Q: What are the starting sequences, and how does the binder sit?

A: The target is an N-terminal domain-containing protein of the lysozyme inhibitor LprI family, from Burkholderia ambifaria: MAALVFIIFNHWQVFAASISDDAFERCLARTQKDRLSCESDCGLILQGCYEEGISEATEKSDVLQSKIASKSGGACSTLASVYIEDAKVMERDISRRAALLPGWVASELSLNFARQRLSNLRAIEKSCRQLK

The binder is a nanobody, numbered sequentially along its chain: QVQLVESGGGLVQAGGSLRLSCAASGSTSNILLMGWYRQAPGKQRELVAVIARSGKTYYADSVEGRSTISSDNAKNTVYLQLSSLKPEDTAVYYCNAEVPSERSRFSGEFYWGQGTQVTVSS

The two are predicted to dock like this:
């Protein structure tokens, strides 16, 4: 019942509320003037922003995975490692297929994948911190 | 497609304040950021401020410290608060939204409002 209402009316708010200020958002704000006034190869500026966002989220995920491995029991360390490896396999397959589509589908998916990996690792870390 | 409607322009005395509003409608889920530009007679359009979905903002040097861009995501509306207005701020102010192009990977798509006139009298 409520799911349909949320989809229609929550585009900006739901997405914006779930995204903190990250490298992608900072790059977008910093470079819009340049993208608007650009005469050639302008998509490279926007693509750079996607790459900054993906790199930052991936770096944070790597740090967090190391923290889980050093601070948690073997089951939690294994959970984080298995999740990351399984996620990367699925993401590579989907991203390769998305690269065949026009527009920004592949870049959007890659960024969303990197953000979701970080979010899920944060959930794992929080739950595992509460265990022995 | 995104539609943008500005409001809040008008005549104001130097030193005064004004709040511009921009309501977005249509296919708003893919908007990367929104912003305000202005164009004075005989001049090129120039950036005033932009805001990303996260709330991250960027301001042109000419208005930094005298402007605040903000959003009300529940209303799909972006605001520009201008203060300490000068005659040099007289311009048509345009709301802008940037969306990734679904047809080209070489540029984004930019949507503009109709503009709202701000006139600052000395």
């Amino acid at each position: 019942m409520a799911a349909l209402v949320f989809i229609i009316f929550n585009h900006w708010q739901v997405f914006a509320a779930s995204i903190s200020d990250d490298a992608f958002e900072r790059c977008l704000a910093r470079t819009q003037k340049d993208r608007l006034s650009c005469e050639s190869d302008c998509g490279l500026i926007l693509q750079g922003c996607y790459e900054e966002g993906i790199s930052e989220a991936t770096e944070k995920s790597d740090v967090l995975q190391s923290k889980i491995a050093s601070k948690s029991g073997g089951a939690c360390s294994t959970l984080a490692s298995v999740y990351i490896e399984d996620a990367k396999v699925m993401e590579r397959d989907i991203s390769r297929r998305a690269a065949l589509l026009p527009g920004w589908v592949a870049s959007e998916l890659s960024l969303n994948f990197a953000r979701q990996r970080l979010s899920n690792l944060r959930a794992i870390e929080k739950s595992c911190r509460q265990l022995k | 497609q995104v539609q943008l409607v500005e409001s809040g322009g008008g005549l104001v005395q130097a030193g005064g304040s004004l709040r511009l509003s921009c309501a977005a409608s249509g296919s708003t889920s893919n908007i990367l950021l929104m912003g305000w530009y202005r164009q004075a007679p005989g001049k090129q359009r120039e950036l005033v401020a932009v805001i990303a979905r996260s709330g991250k903002t960027y301001y042109a040097d000419s208005v930094e410290g005298r402007s605040t861009i903000s959003s009300d995501n529940a209303k799909n509306t972006v605001y520009l608060q201008l203060s300490s207005l000068k005659p040099e701020d007289t311009a048509v102010y345009y709301c802008n939204a940037e969306v990734p192009s679904e047809r080209s990977r070489f540029s984004g798509e930019f949507y503009w409002g109709q503009g709202t006139q701000v006139t600052v009298s000395s």

All structures and binding effects here come from computation, not measurement. CDR1 and CDR2 lie against the target's helical Glu25, Leu28 and Ala29. Framework residues and CDR3 meet its Gln32, Arg35 and Leu36, and CDR3 also reaches its loop residue Trp104. Each candidate is compared with the reference, the best design so far.

Q: Is the candidate with Arg53 to Tyr worth pursuing for binding?

A: No, it is predicted to bind worse. In CDR2, Arg53 rests against the target's Trp12 while its backbone hydrogen-bonds to Glu25. Tyrosine yields no reliable pose, perhaps because a rigid ring fits less easily than a flexible, positive chain.

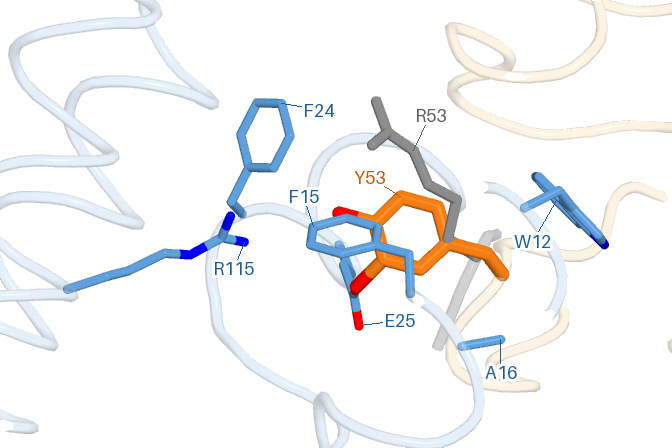
Arg53 to Tyr near the target's Trp12 and Glu25, with the old side chain gray, the new one orange and target residues blue. The close-ups each come from a single predicted structure, whose polar contacts are dashed; some don't hold up in repeat predictions, and the text doesn't count them.

Q: Which binds more tightly, the reference or a candidate with Tyr58 to Asn and Glu98 to Ile?

A: The reference, by prediction. Tyr58 in CDR2 covers the target's Ala29, while Glu98 in CDR3 hydrogen-bonds to Gln32 and forms a salt bridge with Arg35. Isoleucine can make neither bond, but the candidate's placement is uncertain and either edit could be responsible.

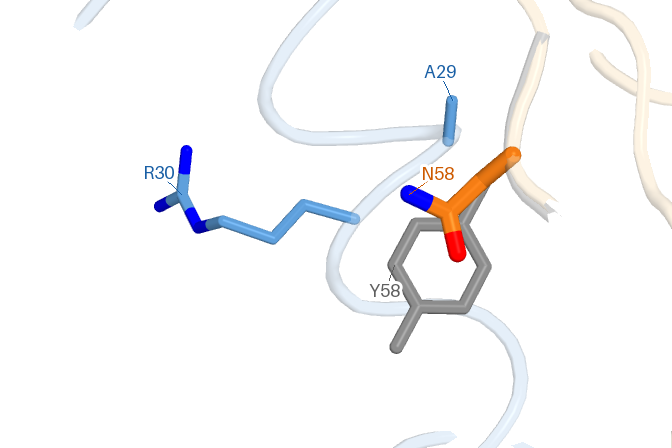
Tyr58 to Asn, overlaid on the reference pose beside the target's Ala29 and Arg30.

Q: Evaluate Tyr58 to Thr with Glu98 to Asp: better, worse or equivalent?

A: A worse binder in the model, with no dependable pose. Aspartate keeps the charge but may fall short of the target's Gln32 and Arg35. The ring at 58 is also gone, so the cause stays ambiguous.

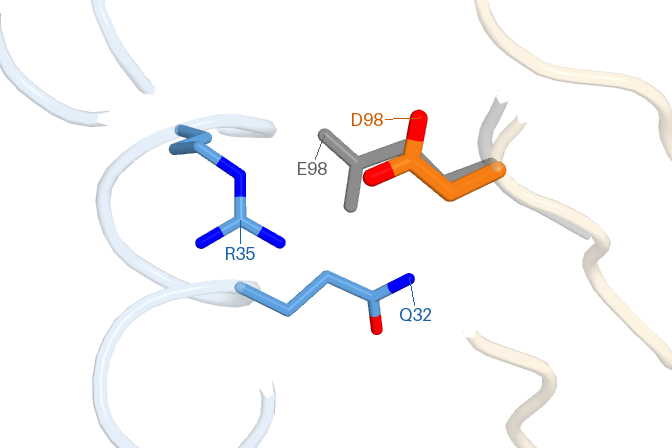
Glu98 to Asp, overlaid on the reference pose beside the target's Gln32 and Arg35.

Q: Would Leu32 to Phe with Leu33 to Phe change binding?

A: Yes, it is expected to weaken. In CDR1, Leu32 nestles against the target's Phe24, Leu28 and Leu46, and Leu33 against Leu28, Ala29 and Gln32. The rings may crowd this largely hydrophobic patch, though no trustworthy pose shows how.

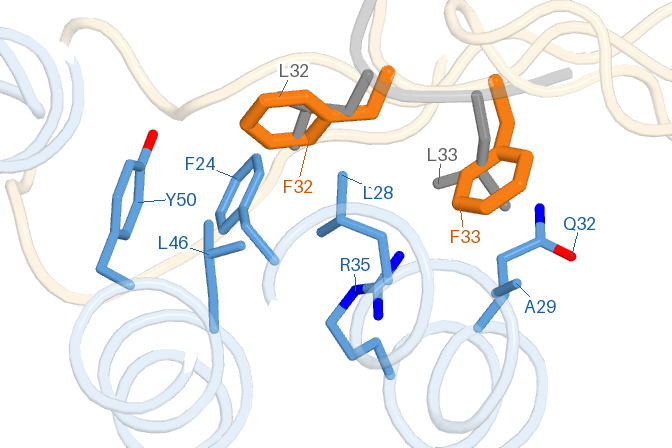
Leu32 to Phe and Leu33 to Phe near the target's Phe24, Leu28, Gln32 and Leu46.

Q: What does Tyr58 to Gly do to affinity?

A: Predicted affinity decreases. Glycine has no side chain to cover the target's Ala29, and the pose becomes uncertain. This lone edit suggests that losing the tyrosine could also account for the earlier paired results at 58.

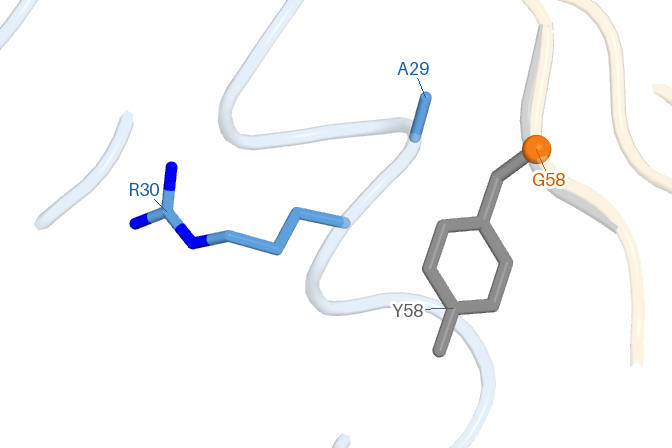
Tyr58 to Gly, overlaid on the reference pose beside the target's Ala29 and Arg30.

Q: Is Arg105 to Thr worth synthesizing for tighter binding?

A: Probably not; predicted binding is about the same. Arg105 in CDR3 leans on the target's Trp104, whereas threonine only grazes Asp41, Cys42 and Gly43. The binder's Ala52 and Arg53 also lose contacts with Glu25. These contacts seem dispensable here, and the reference stays.

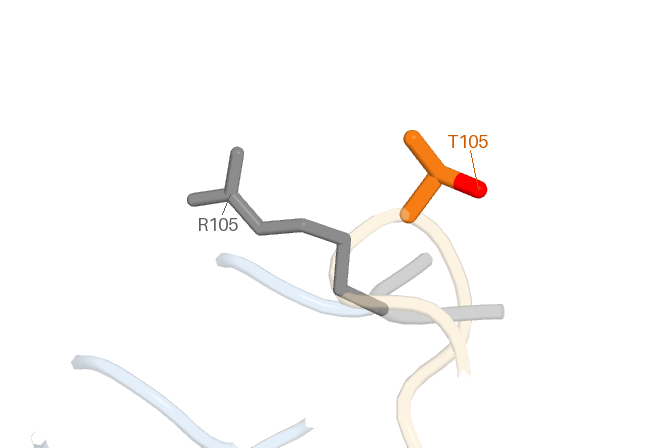
Arg105 to Thr, with the old binder overlaid on the new pose and no target residue close enough to draw.

Q: Is Val50 to Ser with Arg105 to Ile worth pursuing?

A: No, the model favors the reference and cannot place this candidate confidently. Val50 in CDR2 gives the target's Ala29 a nonpolar partner, which serine would not. Since 105 tolerates threonine, suspicion falls on the serine, but isoleucine could behave differently.

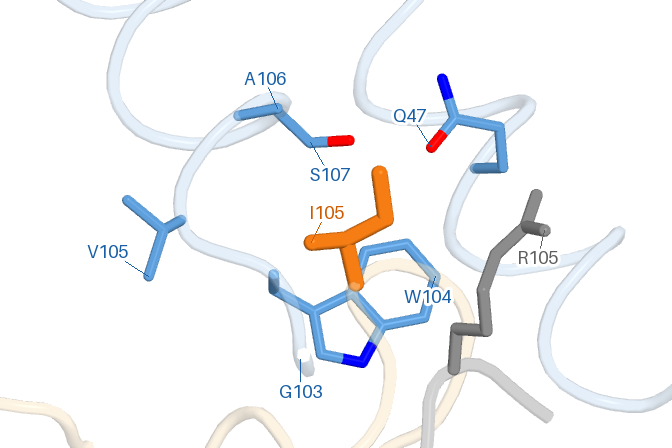
Arg105 to Ile, overlaid on the reference pose near the target's Gln47, Gly103 and Trp104.

Q: Compare Arg53 to Phe with the reference: which binds more tightly?

A: The reference is predicted to. As with tyrosine, no convincing pose emerges. Replacing the arginine beside the target's Trp12 with either ring is costly, so tyrosine's hydroxyl is unlikely to be the problem.

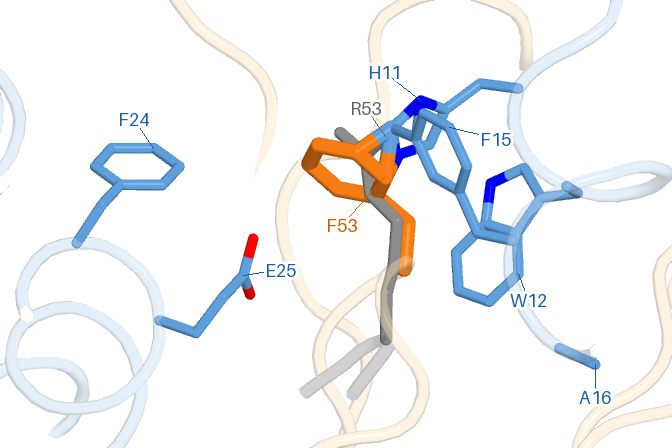
Arg53 to Phe near the target's Trp12, Phe15 and Glu25.

Q: How do Glu98 to Asp and Phe110 to Leu rate together?

A: Worse for computed binding, with the pose unresolved. Phe110 in CDR3 lies across the target's Arg35 and Leu36, and leucine offers less surface. Shortening Glu98 may also strain its salt bridge to that same arginine, so the effects cannot be separated.

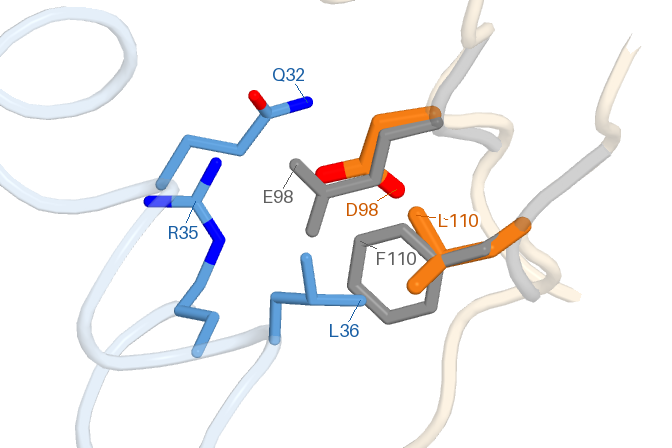
Phe110 to Leu and Glu98 to Asp, overlaid on the reference pose near the target's Gln32, Arg35 and Leu36.

Q: Would Asn96 to Thr with Ser107 to Gly make any difference to binding?

A: Yes, predicted binding is far stronger, and this candidate becomes the reference. In CDR3, position 96 gives up its hydrogen bond to the target's Gln32 and makes no steady contact. Gly107, like the serine, only brushes Gly43 and Trp104, now along with Cys42 and Leu46.

Elsewhere, the binder's Ser54 gains a hydrogen bond to Glu25, Tyr58 meets Arg26 and Ser104 meets Gly103, while some CDR2 contacts lapse. Glycine may let the loop settle better, but the local contacts do not explain the gain, and neither edit can be credited alone.

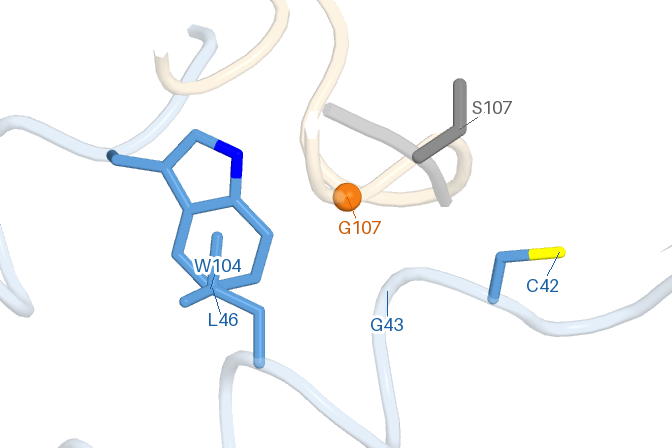
Ser107 to Gly near the target's Cys42, Gly43, Leu46 and Trp104.

Q: How do Ser54 to Phe and Phe110 to Tyr affect affinity?

A: Predicted affinity drops sharply. In CDR2, Phe54 spreads over the target's Ile19, Ser20, Glu25 and Arg115, keeping the backbone hydrogen bond to Glu25 but losing serine's side-chain bond. Tyr110 retains Leu36 but leaves Gln32 and Arg35. Either loss could outweigh the added packing.

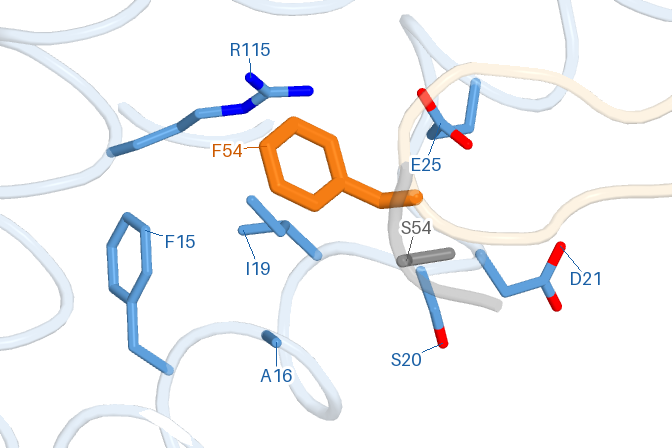
Ser54 to Phe near the target's Ile19, Ser20, Glu25 and Arg115.

Q: For tighter binding, is Ala52 to Leu with Pro100 to Lys worth making?

A: No, it is expected to bind far worse. Leu52 in CDR2 adds the target's Leu28 to its Glu25 contact, and Lys100 in CDR3 keeps Trp104 while forming a salt bridge with Glu108. Yet the pose shifts, and Ser54 loses its backbone bond to Glu25. Extra bulk or the loss of proline's rigidity may cost more than the new contacts repay.

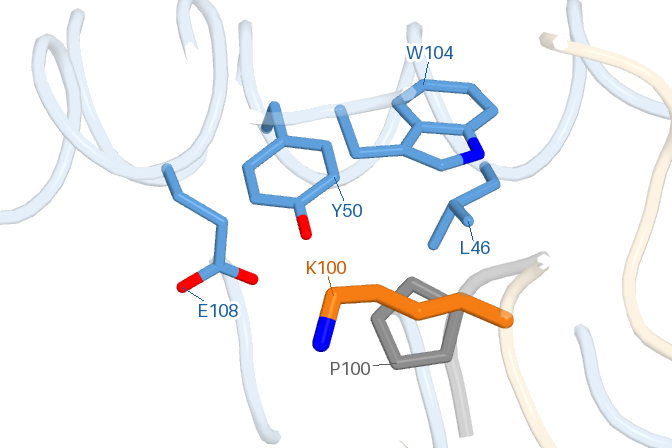
Pro100 to Lys near the target's Trp104 and Glu108.

Q: Is Gly108 to Leu worth pursuing for binding?

A: Yes, it is predicted to bind better, and becomes the reference, carrying Thr96 and Gly107 along. Gly108 in CDR3 scarcely reaches the target's Leu46, whereas leucine fits against Arg35, Cys42, Gly43 and Trp104, plausibly filling unused space. The pose shifts, bringing framework Tyr37 and Leu47 onto the target's Lys33, while Ala52, Arg53 and Ser54 give up some contacts.

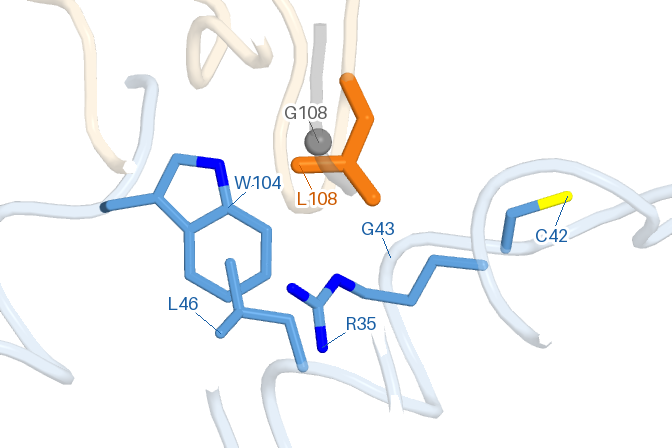
Gly108 to Leu among the target's Arg35, Cys42, Gly43 and Trp104.

Q: Which binds more tightly, Ser54 to Asn or the reference?

A: The reference, in the model. Asparagine still hydrogen-bonds to the target's Glu25, but trades Ser20 for Ile19, and the binder's Leu47 leaves Lys33. Taken with the phenylalanine candidate, this suggests that small size matters at 54.

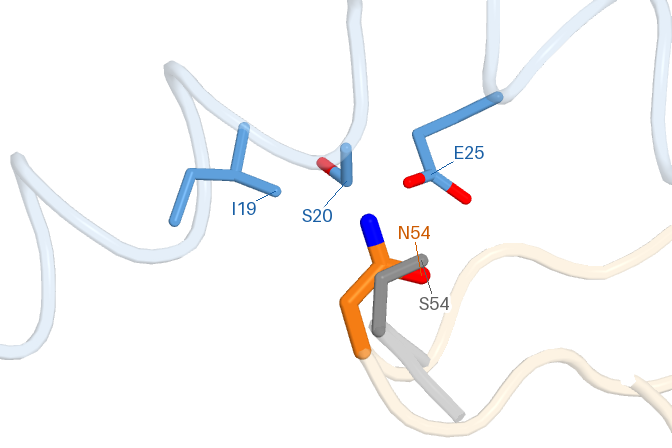
Ser54 to Asn beside the target's Ile19, Ser20 and Glu25.

Q: Is Gly55 to Leu better, worse or equivalent?

A: Roughly equivalent in predicted binding, so the reference stands. Neither residue at this CDR2 position steadily touches the target. Neighboring Lys56 picks up the target's Ser20, without evident benefit.

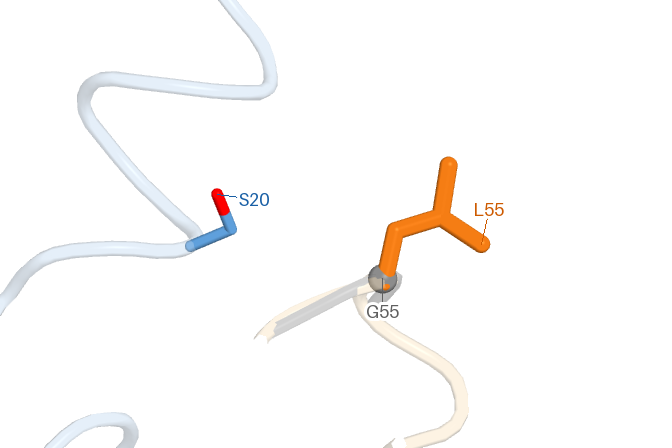
Gly55 to Leu near the target's Ser20.

Q: Which design is best overall?

A: The one combining Asn96 to Thr, Ser107 to Gly and Gly108 to Leu: QVQLVESGGGLVQAGGSLRLSCAASGSTSNILLMGWYRQAPGKQRELVAVIARSGKTYYADSVEGRSTISSDNAKNTVYLQLSSLKPEDTAVYYCTAEVPSERSRFGLEFYWGQGTQVTVSS

It is predicted to bind far better than the start, with moderate confidence in its interface.

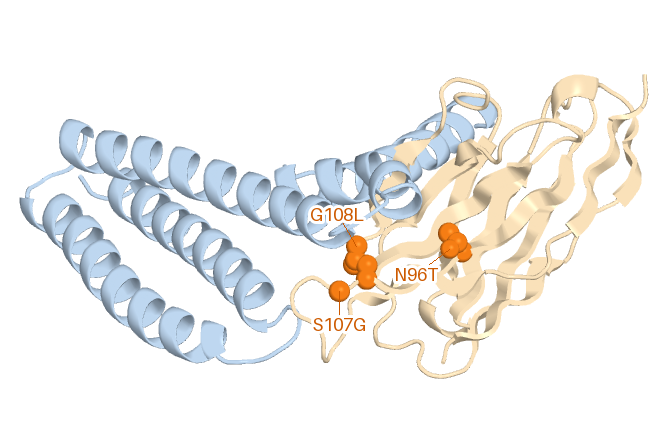
The final complex, with the target pale blue, the binder pale orange and side chains that differ from the start as orange spheres.

Q: What does this target want from a binder?

A: The predictions favor nonpolar cover along its helical face: the binder's Leu32 and Leu33 on Leu28, Val50 and Tyr58 on Ala29, and Phe110 and Trp112 on Leu36. Polar partners complement this, with small Ser54 bonding to Glu25, Lys56 to Asp21, Tyr37 to Gln32, and Glu98 to Gln32 and Arg35. Around the target's Trp104, they favor Pro100, Phe106 and hydrophobic Leu108, in a CDR3 carrying Thr96 and Gly107 together.

They discourage aromatics at 53, enlarging 54 and stripping the ring from 58. Changes at 32, 33, 50, 52, 98, 100 and 110 fare poorly too, though only paired edits support that. Thr105 and Leu55 are tolerated but bring no predicted gain.